The target is the possible septum site-determining protein from Paulinella.

Target sequence: MSELPIGFIVVSSHNWTLTRFSIQVLLRKLDSRGMKVEVWESKRPEVRMIVSSLGILAKGEDREQSDMKNQTVLDSVREEIIIHRGTLRSGDTLVAPGTILLLGDVNPGAIISSVGDVMIWGKLRGIAHAGCLGNQKARIVAMHLRPLQLRIAQIVARVPDDKPGMGLAEEAQIFEGNIRITLAYPGWSNRT

Starting minibinder sequence: NDDEDAELELIIIRDGNVIARKIIPLNQKDQEIGEQIMEAASTLTDMQIVKLPFFIFRVLSERKRRGAKRATVTVVVDDDSEDPDAIDLSYSLQ

The two are predicted to dock like this:
Amino acid sequence: MSELPIGFIVVSSHNWTLTRFSIQVLLRKLDSRGMKVEVWESKRPEVRMIVSSLGILAKGEDREQSDMKNQTVLDSVREEIIIHRGTLRSGDTLVAPGTILLLGDVNPGAIISSVGDVMIWGKLRGIAHAGCLGNQKARIVAMHLRPLQLRIAQIVARVPDDKPGMGLAEEAQIFEGNIRITLAYPGWSNRT
Amino acid sequence: NDDEDAELELIIIRDGNVIARKIIPLNQKDQEIGEQIMEAASTLTDMQIVKLPFFIFRVLSERKRRGAKRATVTVVVDDDSEDPDAIDLSYSLQ
Repeated sequence: MSELPIGFIVVSSHNWTLTRFSIQVLLRKLDSRGMKVEVWESKRPEVRMIVSSLGILAKGEDREQSDMKNQTVLDSVREEIIIHRGTLRSGDTLVAPGTILLLGDVNPGAIISSVGDVMIWGKLRGIAHAGCLGNQKARIVAMHLRPLQLRIAQIVARVPDDKPGMGLAEEAQIFEGNIRITLAYPGWSNRT
Repeated sequence: NDDEDAELELIIIRDGNVIARKIIPLNQKDQEIGEQIMEAASTLTDMQIVKLPFFIFRVLSERKRRGAKRATVTVVVDDDSEDPDAIDLSYSLQ
């Protein structure tokens, strides 16, 4: 029986709104990969309190980096579906430990971020980040995809001067190491 | 405007029985369309529900591109599937 090496990491969740459940799921996923959380940094006091109650050292955060301190390859964690009703306005940040389905718009100056997919019944004009813990298969879809910035895992799409079809729903995915925005056509199999 | 008179018909079939059918006008805010879809799909699991936006968005885009007045999306749930979250999705335009 071989012992797997144990890696100690710092998790930085920044302004992410995380529940006790989502934090526990993330910890289980990291543990399954041989990673132990040494410190959990968050700008949100309620997240720090939850993390501390689980026996993990919690600290405030001075940096605004979204990446973990150690390089970590994580599969998507799809434990919870978050349905948010309402438009995200300038200054709003919505972060979830699973897939987000937003019923509303994401205005300029707003940020929506998810460990899983990001789905928007509305217009995305702000920043969206899917697969924020490293899932490169995560997708962003919106009725109107007009973002300031897209992120999937660690990949960022610059300058959203794309020429999407007028009023057509669009999907963003990683393709050959870059974010590609495509018009969706209903010819694909969806039995998976 | 472009969606004046246009409709989405959502049909959910479980084990051969229609368990939900809703006609949703498209001349309303995207949020209200999404709310009605979620209400009609309330018997689906969360993992099944998240597959709907990817398909429905594509169907609604094709409806608009083709100038159709109605898109019908049919969701078939097979409880005997090896994947408990599997659904079959199909559409038609009118």

All structures and changes in binding described here are computed predictions, not measurements.

## Round 1: R65I

The starting design is the first template. Its Arg65, on helix 2, only grazes target Tyr185. The call for R65I is that predicted binding is flat. Isoleucine rests against target Leu168 and Tyr185, but this added nonpolar contact seems to be worth little, and Arg65 stays.

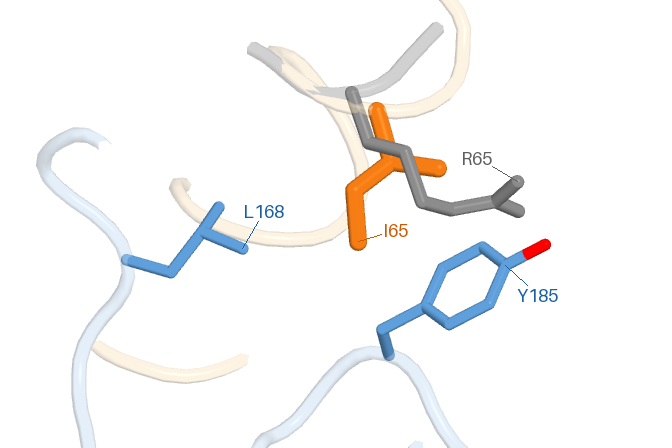
R65I beside target Leu168 and Tyr185, with the old side chain gray, the new one orange and target residues blue. These views use one predicted model apiece and draw its polar contacts as dashes; only those that persist from model to model count as bonds in the text.

## Round 2: S61N

Binder Ser61, on helix 2, touches target Leu168 and hydrogen bonds to the backbone of Ala169. Grafting S61N onto the template improves its predicted grip.

Asparagine keeps those interactions, packs against target Ala169 and adds a hydrogen bond to the backbone of Ala184. Its longer amide side chain can probably bridge stretches of backbone that a serine hydroxyl cannot span. Asn61 joins the template.

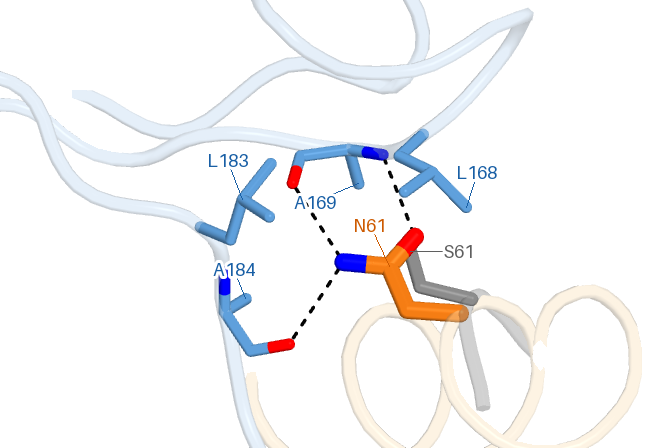
S61N with target Leu168, Ala169, Leu183 and Ala184.

## Round 3: E35Y

On binder helix 1, Glu35 lies against target Arg85 and Leu103, forming a salt bridge with the arginine. When E35Y is modeled, the complex is about as stable as before.

Tyrosine touches the same residues without the salt bridge, while binder Gln31 loses its packing and hydrogen bond with target Leu103. The ring's broad surface may offset those losses. Glu35 stays.

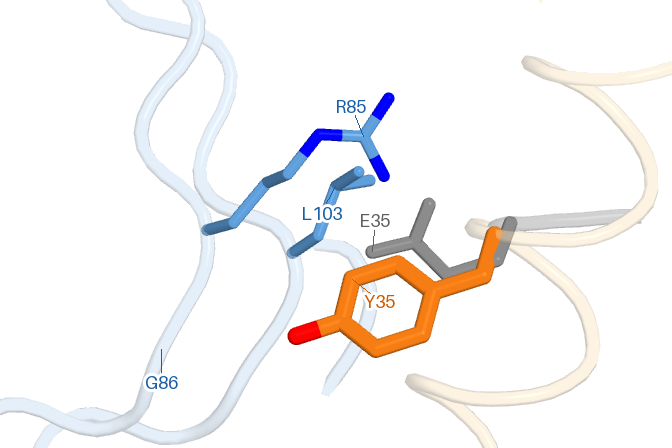
E35Y with target Arg85, Gly86 and Leu103.

## Round 4: F57M

Binder Phe57 points from helix 2 into a hydrophobic patch of target Ile120, Trp121, Val141, Ala142, Met143 and Ala169. The F57M variant gives a predicted affinity gain.

Methionine reaches all of these except Ile120. Binder Pro53 also loses contact with target Met119, and binder Phe54 with target Asp117, so the contacts alone don't explain the gain. A flexible side chain may fit this patch with less strain than a rigid ring. Met57 is carried forward.

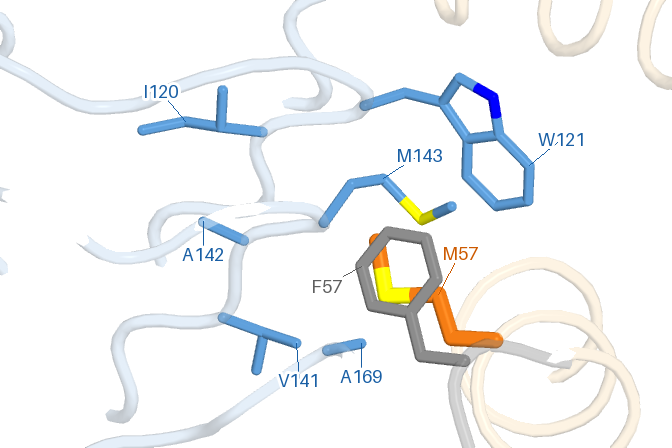
F57M among target Ile120, Trp121, Val141, Ala142, Met143 and Ala169.

## Round 5: R65H

In the current template, Arg65 leans on target Leu168. The computed verdict on R65H is neutral for binding. Histidine makes no lasting contact with the target, which suggests the arginine's contact contributes little. The template is unchanged.

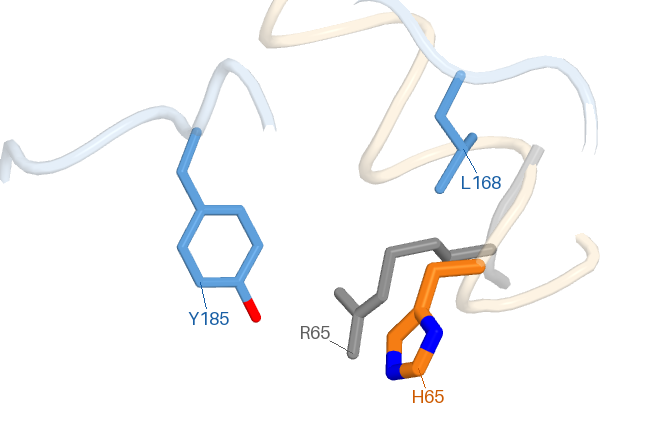
R65H with target Leu168 and Tyr185.

## Round 6: R58Q

Binder Arg58, on helix 2, packs against target Ala184 and Tyr185 and forms a salt bridge with Glu171, while sitting near the target's positively charged Arg139. For R58Q, the call is that predicted binding is up.

Glutamine gives up the salt bridge but keeps the packing, reaches target Pro186 and hydrogen bonds to the backbone of Tyr185. Binder Phe54 also picks up target Ala184. Relief of the repulsion from Arg139, along with a closer fit, probably outweighs the lost ion pair. Gln58 enters the template.

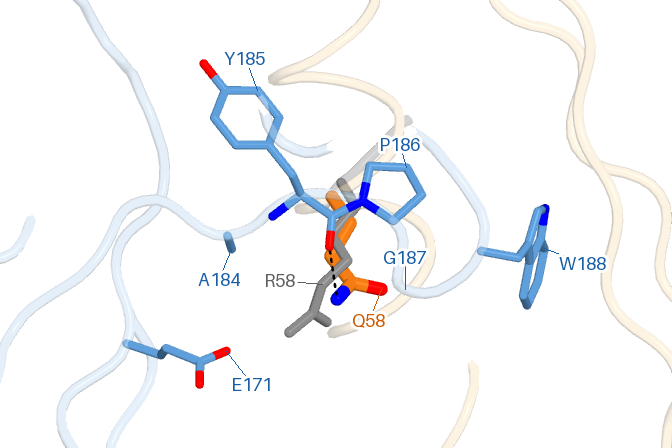
R58Q with target Glu171, Ala184, Tyr185, Pro186 and Trp188.

## Round 7: F54L

Binder Phe54, on helix 2, contacts target Arg139, Val141, Glu171 and Ala184. Putting F54L into the template leaves its predicted grip about the same.

Leucine retains only Val141, while binder Glu35 regains its packing and salt bridge with target Arg85. Either these effects balance, or covering the nonpolar Val141 is most of what this position does. Phe54 stays.

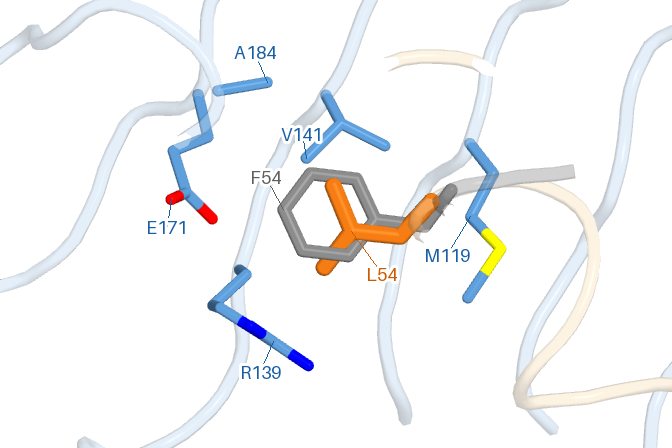
F54L with target Met119, Arg139, Val141, Glu171 and Ala184.

## Round 8: D46E

Binder Asp46, on helix 2, just brushes target Ile81. Modeling D46E leaves the stability of the complex essentially unaffected. The longer glutamate packs against Ile81 but brings its negative charge near target Glu80, so repulsion may cancel the extra contact. Asp46 is retained.

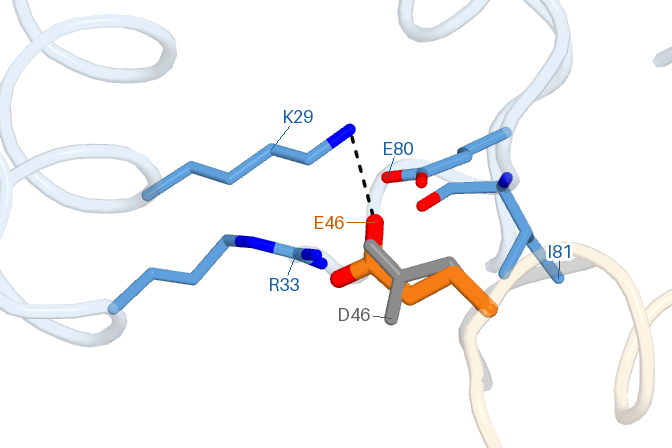
D46E, with the old binder overlaid on the new pose, beside target Lys29, Arg33, Glu80 and Ile81.

## Round 9: P53F

Binder Pro53 sits within helix 2, against target Leu101 and Trp121. Variant P53F comes out with higher predicted affinity.

Phenylalanine keeps those contacts and extends to target Leu103. Around it, binder Asp46 and Ile49 gain target Ile83, and binder Phe54 trades target Glu171 for Met119. Binder Gln31 and Met38 lose target Gly104 and Leu101, respectively.

The ring likely fills the hydrophobic face of the target's strands more completely. Replacing proline, which lacks a backbone NH for helical hydrogen bonding, may also steady the helix. Phe53 is carried forward.

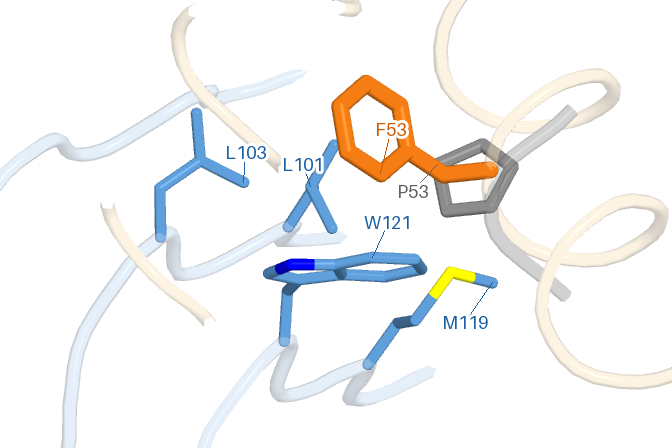
P53F with target Leu101, Leu103, Met119 and Trp121.

## Round 10: E62Q

Binder Glu62, on helix 2, has only glancing contact with target Tyr185. The verdict on E62Q is neutral for predicted binding. Glutamine settles against Tyr185 and binder Phe54 gains target Trp188, but neither these contacts nor the lost charge appears to matter much. Glu62 stays.

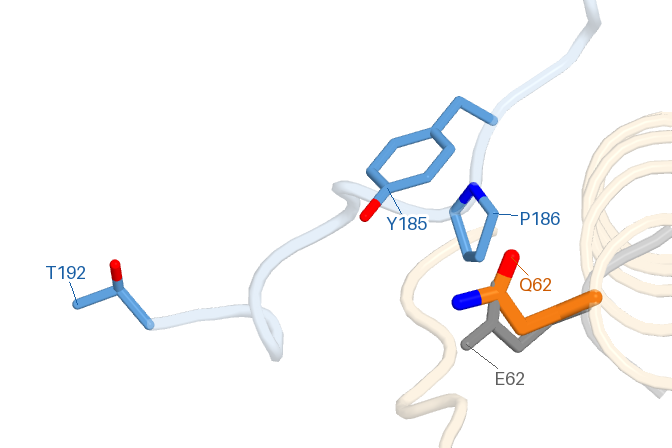
E62Q with target Tyr185, Pro186 and Thr192.

## Round 11: D46K

Binder Asp46 now rests on target Ile81 and Ile83. The call for D46K is that predicted binding is level. Lysine touches the same isoleucines despite its opposite charge, suggesting that this spot has little preference for either sign. The template keeps Asp46.

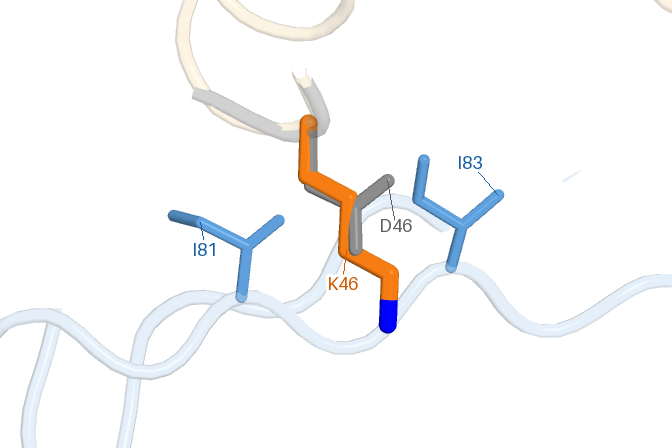
D46K with target Ile81 and Ile83.

## Round 12: Q58H

Binder Gln58 now lies along target Ala184, Tyr185 and Pro186. Grafting Q58H onto the template makes no real difference to its modeled grip. Histidine covers the same residues and is mostly uncharged, which fits the idea that removing arginine's charge helped in round 6. Gln58 stays.

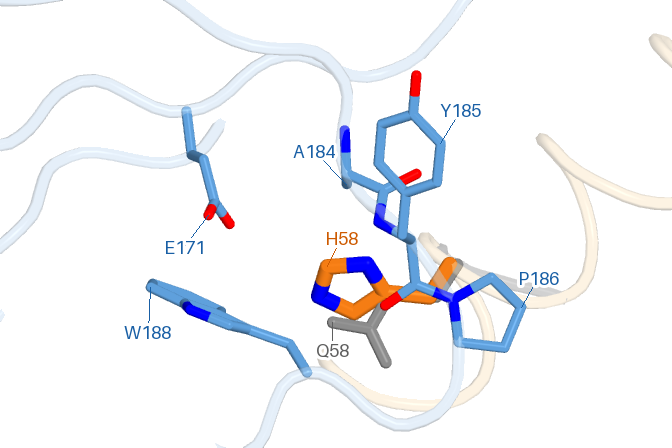
Q58H with target Glu171, Ala184, Tyr185, Pro186 and Trp188.

## Round 13: M38L

Binder Met38, on helix 1, touches target Ile83 and Leu103. With M38L modeled, the complex is about equally stable. Leucine keeps those contacts and adds target Arg85, so either hydrophobic side chain seems adequate for this surface. Met38 is retained.

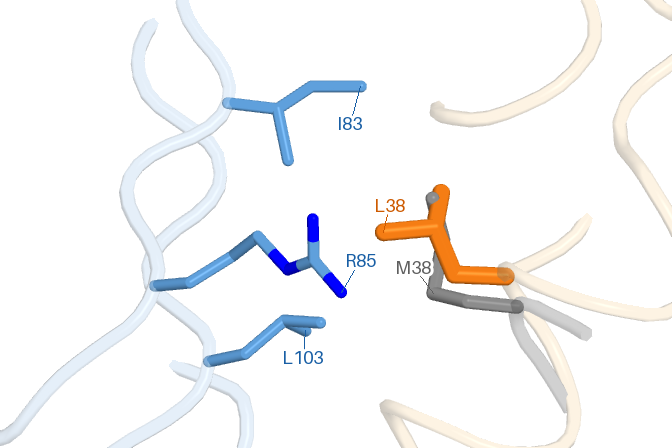
M38L with target Ile83, Arg85 and Leu103.

## Round 14: Y91Q

Binder Tyr91, on strand 4, scarcely reaches target Thr192. Variant Y91Q is on a par with the template in predicted affinity. Glutamine has no persistent target contact, so the position is probably peripheral. Tyr91 stays.

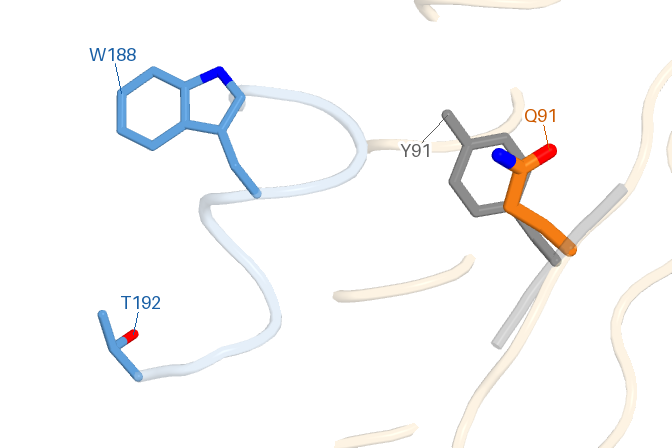
Y91Q with target Trp188 and Thr192.

## Round 15: D30L

Binder Asp30, on helix 1, packs against target Trp121, Gly122 and Met143. It hydrogen bonds to target His144 and, through its own backbone, to Trp121. The predicted verdict on D30L is neutral for binding.

Leucine preserves the packing and the backbone bond but loses the bond to His144. Binder Val50 and Met57 also lose target Ile81 and Ala169, respectively. Burying more nonpolar surface may compensate. Asp30 stays.

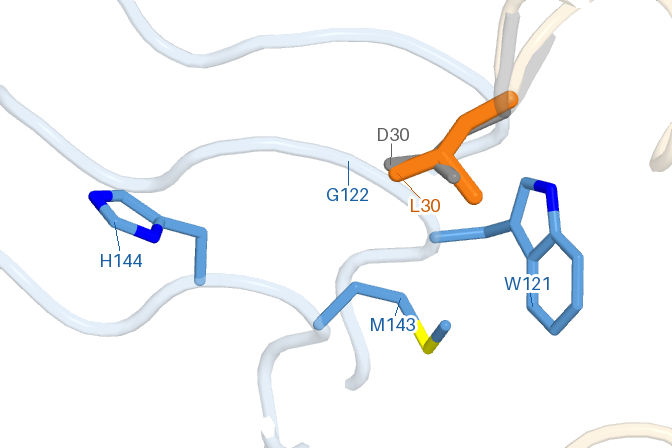
D30L with target Trp121, Gly122, Met143 and His144.

## Round 16: R65S

Binder Arg65 again only skims target Tyr185. The call for R65S is flat predicted binding. Serine makes faint contact with target Leu168, and since isoleucine and histidine fare similarly, this position likely contributes little. Arg65 remains.

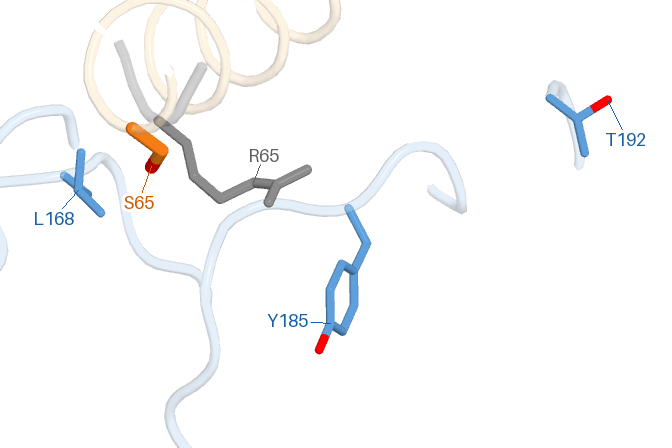
R65S with target Leu168, Tyr185 and Thr192.

## Round 17: F55Y

Binder Phe55, on helix 2, has no consistent contact with the target. Adding F55Y to the template leaves its predicted grip about unchanged. Tyrosine doesn't engage the target either, so its hydroxyl presumably finds no partner there. Phe55 stays.

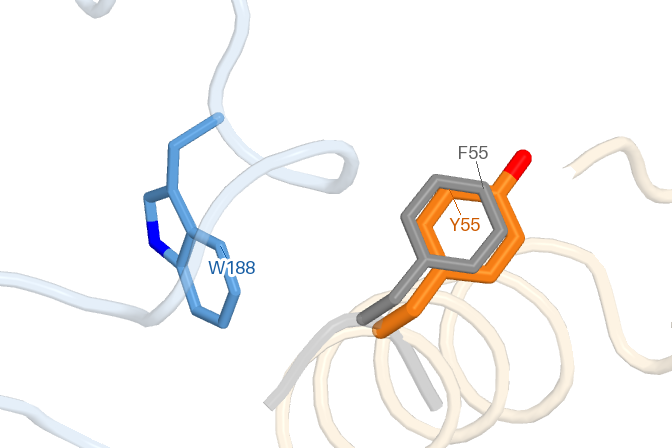
F55Y with target Trp188.

## The resulting design

The best design is the template from round 9, carrying P53F/F57M/R58Q/S61N. Its predicted binding is far better than that of the starting design, and its interface is modeled with confidence.

Final sequence: NDDEDAELELIIIRDGNVIARKIIPLNQKDQEIGEQIMEAASTLTDMQIVKLFFFIMQVLNERKRRGAKRATVTVVVDDDSEDPDAIDLSYSLQ

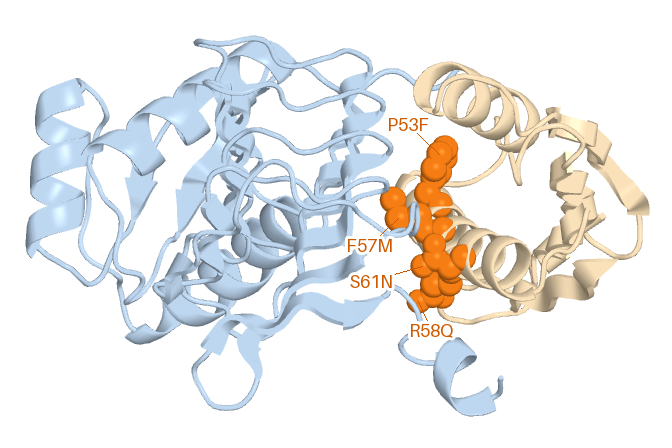
The final complex, with the target pale blue, the binder pale orange and the P53F/F57M/R58Q/S61N side chains as orange spheres.

The predictions favor a binder whose helix 2 covers the hydrophobic surface around target Trp121. That means a large nonpolar side chain such as phenylalanine at binder position 53, reaching target Leu101 and Leu103, and a flexible methionine at binder position 57, against target Val141 and Met143. Binder Ile33, Ile37 and Ile56 also pack around Trp121, though no round varies them. Binder positions 38 and 54 accept leucine as an alternative hydrophobic residue.

Against the neighboring target loops, the models prefer neutral polar side chains. Binder Asn61 hydrogen bonds to the backbone of target Ala169, and glutamine or histidine at binder position 58 lies along target Ala184 to Pro186. The hydrogen bonds gained in rounds 2 and 6 are absent from the final model, so I wouldn't treat them as requirements.

The choices these predictions disfavor in the binder are proline at 53, phenylalanine at 57, the short serine at 61 and arginine at 58, close to target Arg139. The substitutions tried at binder positions 30, 35, 46, 55, 62, 65 and 91 bring no predicted benefit, even where they add a contact.